# Redesigning a nanobody against a TetR family regulator

The target was a TetR family transcriptional regulator from *Sandaracinus amylolyticus*, possibly a single domain of the full protein. Its site was a largely helical surface with exposed hydrophobic side chains and polar edges.

Target sequence: MVEMLEASRDALVATATRAVDREPLQGAPSYSRDDLAQMVDGFLHVLRERADARSDDAYEFYIDTVIPGLVAQGSSPESIVHGTVAWCARVMVLATRGLPHPDDTVELDWLAAFFAGYVRDIANSAFRAARK

Starting nanobody: QVQLQESGGGLVQPGGSLRLSCAASGFTVSEAHMRWYRQAPGEEREFVAFIMISGGYTNYADSVKGRFTISRDNGKNTLYLQMNSLKPEDTAVYFCVALLRDFRLSWGQGTQVTVSS

Folding the sequences together gives this model.
Amino acid sequence: MVEMLEASRDALVATATRAVDREPLQGAPSYSRDDLAQMVDGFLHVLRERADARSDDAYEFYIDTVIPGLVAQGSSPESIVHGTVAWCARVMVLATRGLPHPDDTVELDWLAAFFAGYVRDIANSAFRAARK
Amino acid sequence: QVQLQESGGGLVQPGGSLRLSCAASGFTVSEAHMRWYRQAPGEEREFVAFIMISGGYTNYADSVKGRFTISRDNGKNTLYLQMNSLKPEDTAVYFCVALLRDFRLSWGQGTQVTVSS
């Protein structure tokens, strides 16, 4: 499953790049093609770690430390959440179109559950940091 | 190949100071989020200090705030931890950790700091 998503990496990066070129996210930083490729690589890395039942240390490092840092540097929690949801939605569309078996709801359900948790964790971290 | 190597640990008296260094190779320290952790014998790893990839944000554990300073020198590709007003409870192995752009973590080997009279 994750191996299939990893094999779709270049298609995910290319489609994300085109989507950002058409509809830049308001209130979020401008993302270069290299930034989007790194986001895809980071996303695939976390998925691989989760699928292999390995440590979530990189994910927790990002949620617990980096997200509060973005808020402290002036990013609003609302803009962080909006950018996260928009990214997750675009990746879900790309994953659905790029999968060899578009009717495989097990893979899509697993990815959707990951995104729901990711959006929740991002939101909790960002709004908690803003209250301090 | 990504590598981190700590140095500068040692034995120091209470109230003393040490400066830890973490030399990076295989990546540029300005291109990673970096943290210091410490671990005392029989205890879990404890967060000490954090510097964000941009360098504009730092954060500290409450137990070290005001005494420790995290910094980096991009020209030497090195992360630092300046530790002042050291206490016996600061005795631990100190590790530097990098979160790379592709979300891989890299750990150093650790350097021992012992605060004892």

Every structure and binding effect described here came from prediction, not measurement. Residues are numbered sequentially along each chain, not by an antibody scheme. All changes were made in the binder, and each candidate was compared with its parent sequence, the best design up to that point.

## Candidate 1: R35A + F103M

R35A + F103M likely made a far better binder than the starting sequence. In CDR1, R35 had packed against target F61 and T65 and hydrogen-bonded to T65; alanine kept only F61. In CDR3, M103 retained the phenylalanine's contacts with target G42, V46, A58 and Y62 and added H45. Binder Y37 also gained contact with F61, while binder H33 lost it.

Removing a bulky charge beside an aromatic ring may have helped, as may methionine's flexibility, but their contributions could not be separated. This candidate became the parent sequence.

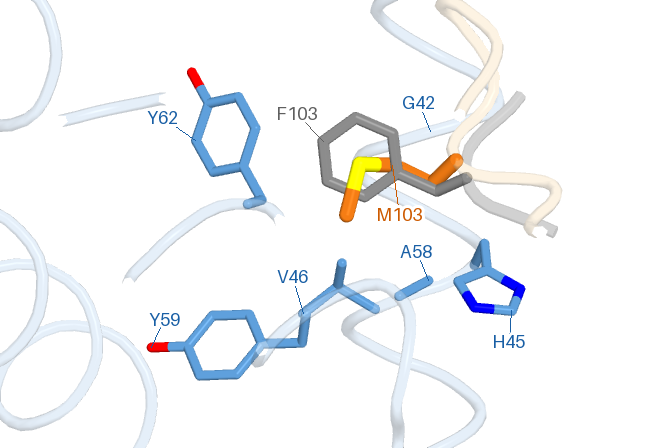
F103M among target G42, H45, V46, A58, Y59 and Y62, with the old side chain gray, the new one orange and target residues blue. Each close-up shows one of several predicted models, with close polar atoms joined by dashes; a bond that most other predictions lack is treated as absent in the text.

## Candidate 2: R104P + L105F

The R104P + L105F variant was expected to bind far less tightly than its parent, and no reliable complex emerged. In CDR3, R104 had made no consistent target contact, while L105 had rested against target D57 and A58. Proline may have distorted the loop, or phenylalanine may have crowded the helix.

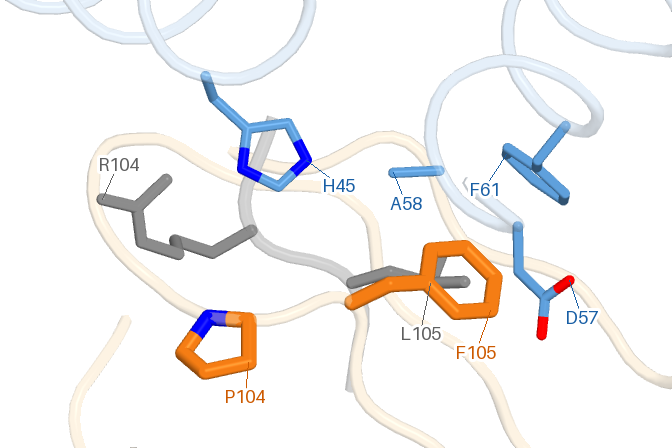
R104P + L105F, overlaid on the earlier pose, near target H45, D57, A58 and F61.

## Candidate 3: M52K + D102Y

M52K + D102Y greatly destabilized the predicted complex, leaving its arrangement uncertain. M52 in CDR2 had lain against target G69, L70 and Q73, and D102 in CDR3 against Q38 and D41. Lysine's charge would plausibly suit that partly nonpolar patch poorly, although the bulky tyrosine could also have been responsible.

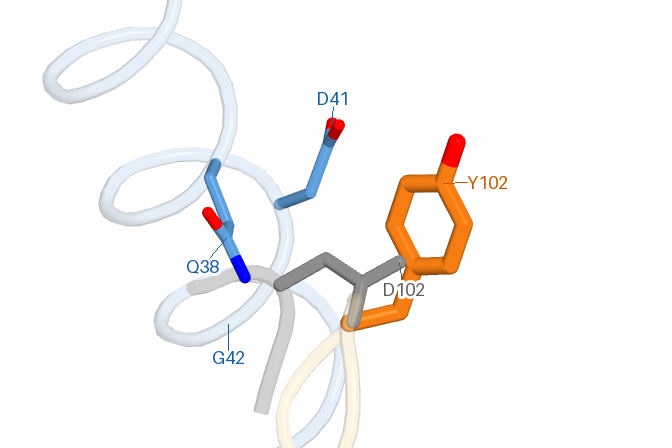
D102Y beside target Q38, D41 and G42.

## Candidate 4: A35Q

According to the prediction, A35Q bound far worse than the parent sequence. Alanine had sat against target F61, whereas the glutamine variant could not be placed with confidence. This single change suggested that a longer, polar side chain fitted poorly beside the ring.

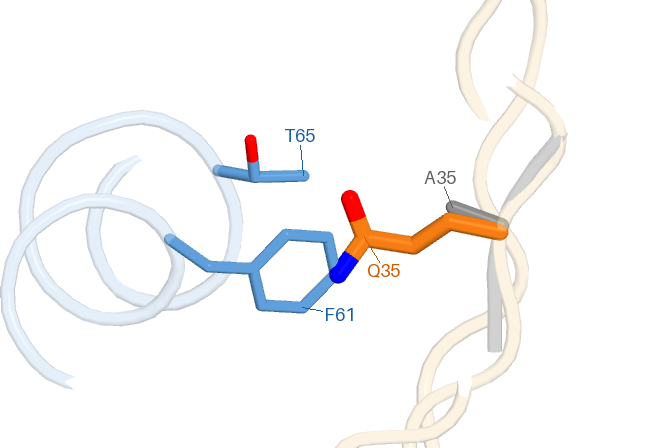
A35Q, overlaid on the earlier pose, near target F61 and T65.

## Candidate 5: F50Y + D102F

Modelling F50Y + D102F suggested poorer binding. At CDR2 position 50, tyrosine kept target F61 and T65 but lost V66. F102 exchanged the aspartate's neighbours, target Q38 and D41, for G42 and Y62. Binder G56 gained a backbone hydrogen bond to Q73 and binder R104 reached H45, but binder L99 lost A58 and Y62, and R101 no longer packed against D35. The new ring may have displaced existing CDR3 packing.

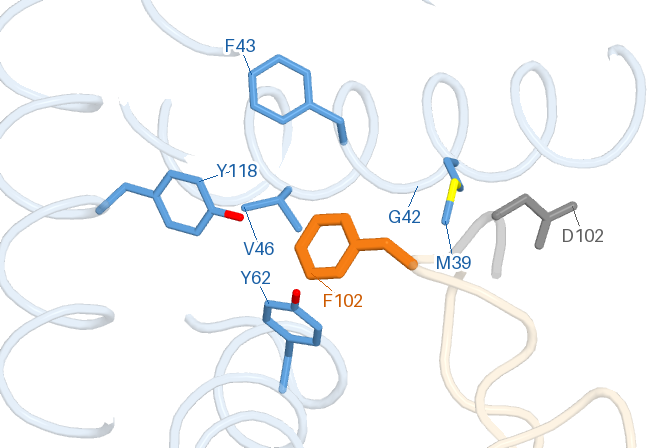
D102F, with the old binder overlaid on the new pose, near target M39, G42, F43, V46, Y62 and Y118.

## Candidate 6: M52T

M52T likely made a poorer binder than the parent sequence. Methionine had spanned target G69, L70 and Q73, but threonine touched only Q73. The shorter, more polar side chain apparently could not cover the nonpolar part of this helix.

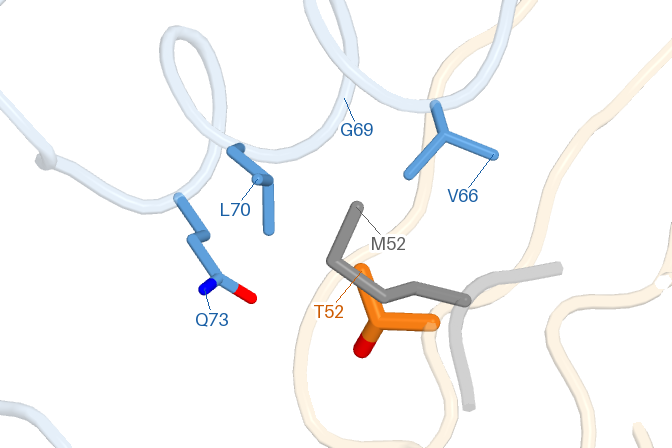
M52T beside target V66, G69, L70 and Q73.

## Candidate 7: H33M

The H33M variant was expected to bind far less tightly. Both side chains at this CDR1 position packed against target V66. Binder M52 lost G69, while binder F50 gained it, V97 reached F61 and Y37 formed a hydrogen bond to T65. These contacts did not explain so large a decline.

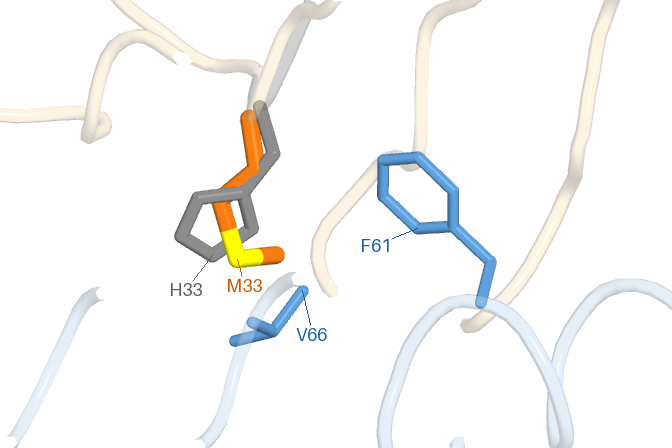
H33M near target F61 and V66.

## Candidate 8: G55A

G55A left the predicted stability of the complex about unchanged. The CDR2 glycine had no consistent target contact; alanine just grazed target Q73, while binder Y57 lost its packing there. A methyl group at this edge seemed to offer no net benefit, and the parent sequence was retained.

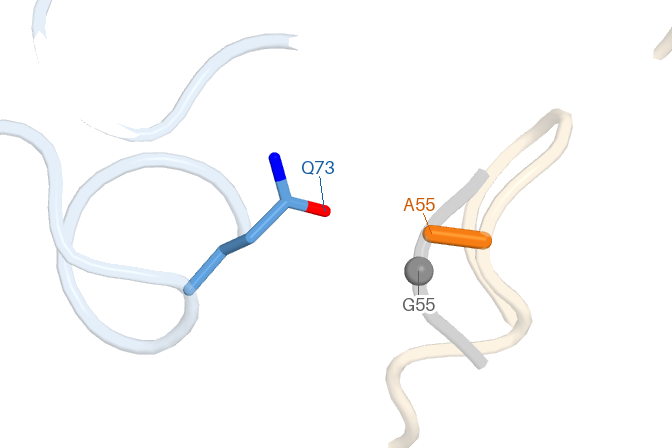
G55A beside target Q73.

## Candidate 9: L99T

By the prediction, L99T bound worse than its parent. The CDR3 leucine had bridged target A58, F61 and Y62, whereas threonine reached only F61. Binder Y37 also lost F61, and M103 lost H45 and A58, although R104 picked up H45. Leucine's nonpolar bulk probably both filled this space and supported its neighbours.

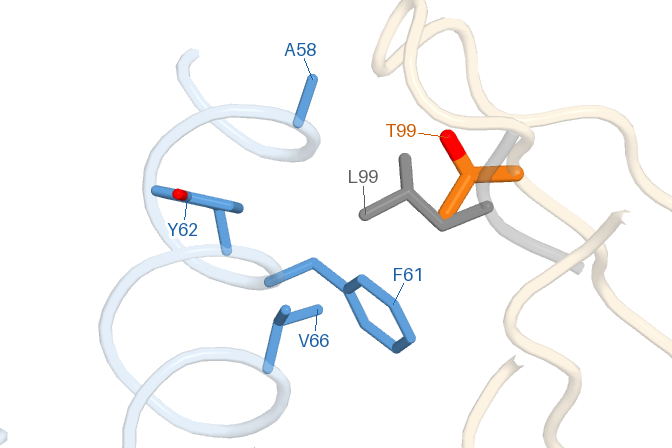
L99T near target A58, F61, Y62 and V66.

## Candidate 10: M52V + M103L

Modelling M52V + M103L suggested much poorer binding and gave no dependable complex. M52 had covered target G69, L70 and Q73, while M103 had nestled among G42, H45, V46, A58 and Y62. Both replacements were hydrophobic but branched and shorter, so reach and shape may have mattered at one or both positions.

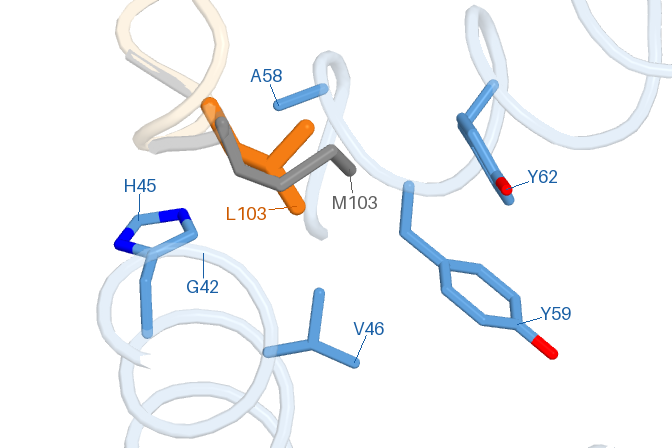
M103L among target G42, H45, V46, A58, Y59 and Y62.

## Candidate 11: A35R + L99I

A35R + L99I likely made a far poorer binder, whose position on the target remained unresolved. A35 and L99 had both touched target F61, with L99 also meeting A58 and Y62. Arginine had been accommodated in the starting design, but restoring it may have undone part of the first gain. Isoleucine's branching near the backbone could also have disturbed the packing.

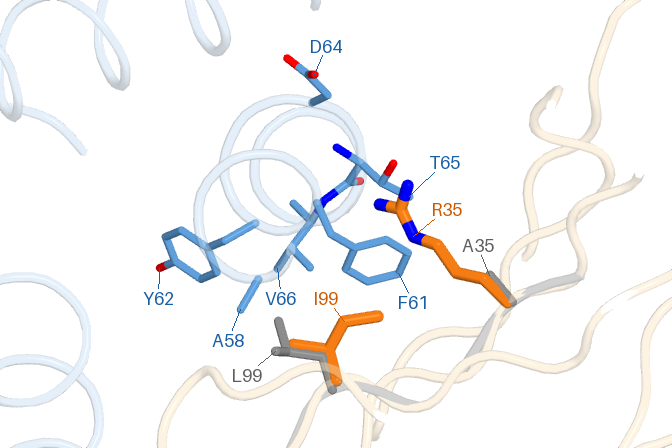
A35R + L99I, overlaid on the earlier pose, near target A58, F61, Y62, D64, T65 and V66.

## Candidate 12: F50L

The F50L variant was expected to bind more tightly than its parent. Phenylalanine had touched target F61, T65 and V66; leucine kept only T65. The binder's framework joined in, however, with Y37 hydrogen-bonding to T65 and F47 packing against it. Binder N59 gained A72, while binder Y57 lost G69 and A72.

The smaller side chain may have let its neighbours settle against the helix. F50L was carried into the new parent sequence.

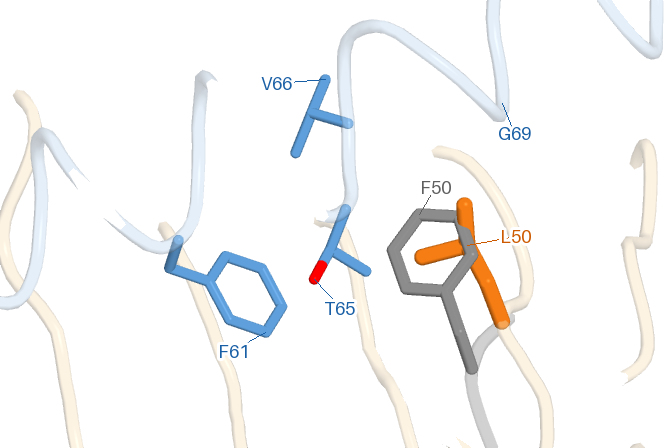
F50L near target F61, T65, V66 and G69.

## Candidate 13: L50V + M103I

L50V + M103I strongly destabilized the modelled complex. Valine preserved the contact with target T65, and binder M52 gained V66. I103 kept target G42 and H45 and made a backbone hydrogen bond to H45, but lost V46, A58 and Y62. Binder L99 also lost Y62, and R101 stopped packing against D35 and M39. The losses in CDR3 pointed toward isoleucine's shorter reach, although neither change was tested alone.

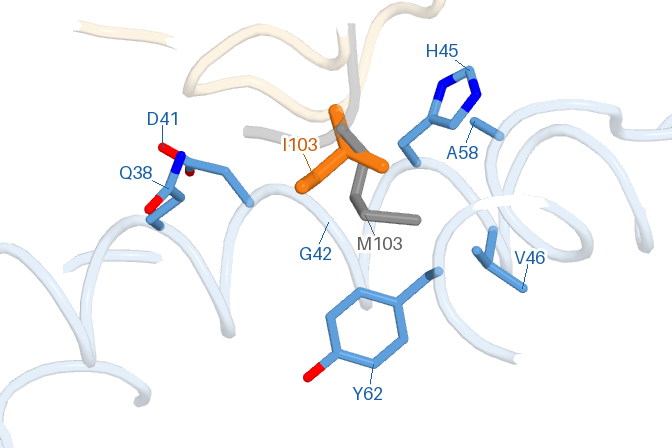
M103I near target Q38, D41, G42, H45, V46, A58 and Y62.

## Candidate 14: R101K

R101K was predicted to bind worse than the parent sequence. Lysine preserved the CDR3 arginine's salt bridge to target D35 and its contact with Q38, but lost the packing against D35 and M39. Charge alone seemed insufficient; arginine's broad, flat end probably covered this surface better.

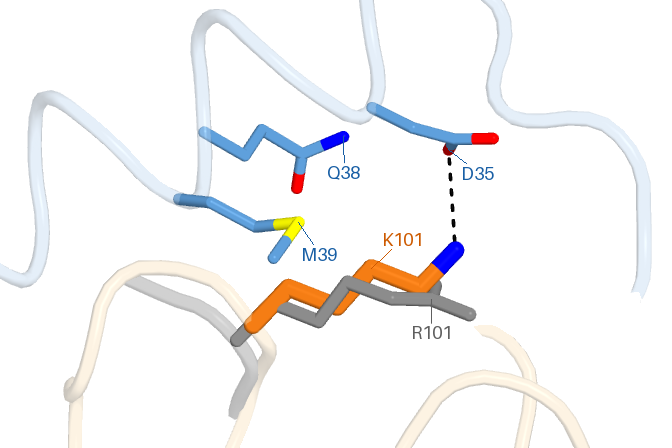
R101K beside target D35, Q38 and M39.

## Candidate 15: L99S + R101K

Modelling L99S + R101K suggested weaker binding. Serine kept target F61 but lost A58 and Y62, while lysine touched only Q38 and formed no salt bridge. Target H45 passed from binder M103 to R104. The result echoed the earlier single changes at both positions, where smaller side chains had covered less of the target.

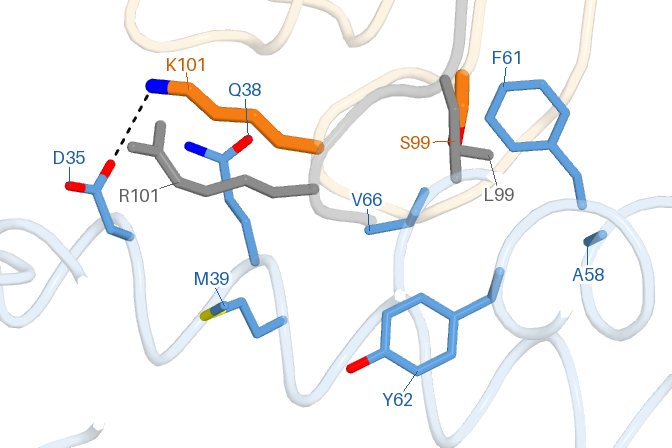
L99S + R101K near target D35, Q38, M39, A58, F61, Y62 and V66.

## Candidate 16: Y57G + R101Y

Y57G + R101Y likely made a better binder than the parent sequence. In CDR2, G57 replaced the tyrosine's packing against target Q73 with a backbone hydrogen bond. Y101 gave up the salt bridge but still packed against target D35, Q38 and M39, and added Y31. Binder M103 also reached target Y59.

A broad ring may have suited position 101 better than a charge, though glycine could equally have supplied the gain. Both changes were kept.

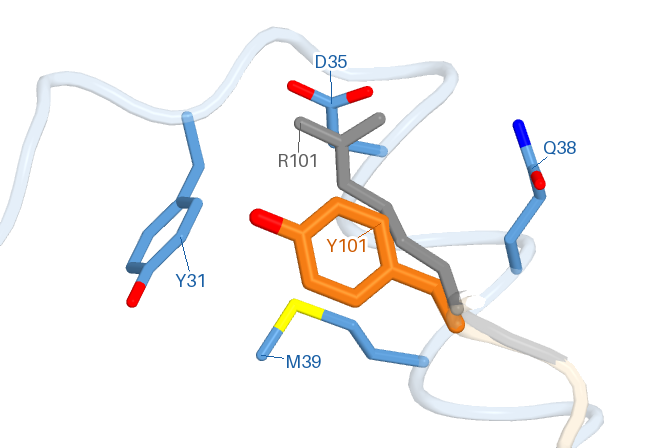
R101Y beside target Y31, D35, Q38 and M39.

## The resulting design

Candidate 16 was the best overall, combining R35A + F50L + Y57G + R101Y + F103M. It was predicted to bind far better than the starting nanobody, with a confidently modelled interface.

Final sequence: QVQLQESGGGLVQPGGSLRLSCAASGFTVSEAHMAWYRQAPGEEREFVALIMISGGGTNYADSVKGRFTISRDNGKNTLYLQMNSLKPEDTAVYFCVALLYDMRLSWGQGTQVTVSS

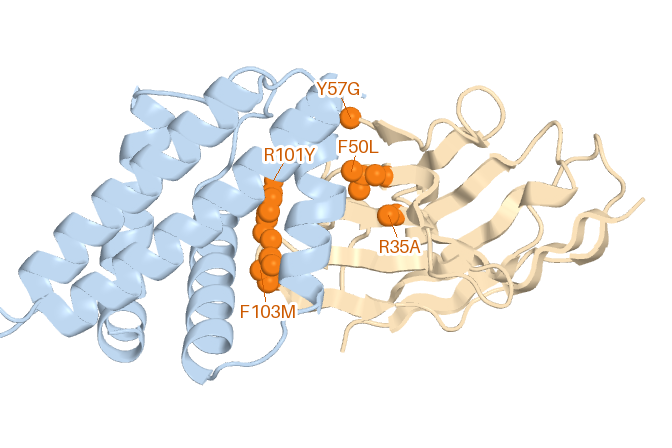
The final complex, with the target pale blue, the binder pale orange and the changed side chains as orange spheres.

## What this target wants from a binder

The predictions favored close nonpolar packing around target F61 and Y62. Binder position 35 did best with a small alanine and position 99 with leucine, supported by V97 and L105. An unbranched methionine at 103 reached from target G42 and H45 across to A58 and Y62.

Near target T65, the models preferred leucine to phenylalanine at binder position 50, with framework Y37 and F47 sharing the surface. They also favored keeping H33 against target V66 and a long, nonpolar M52 over G69 and L70. At the edges, a broad tyrosine at 101 and a glycine at 57, whose backbone bonded to target Q73, were favored as a pair.

The predictions argued against long polar side chains at binder position 35, methionine at 33, threonine at 52, small polar residues at 99 and lysine at 101. Aromatics at 102, branched residues at 103 and R104P + L105F also fared poorly, though only in combinations. Overall, fit appeared to matter more than any single polar bond, since both a hydrogen bond and a salt bridge were given up in candidates predicted to bind better.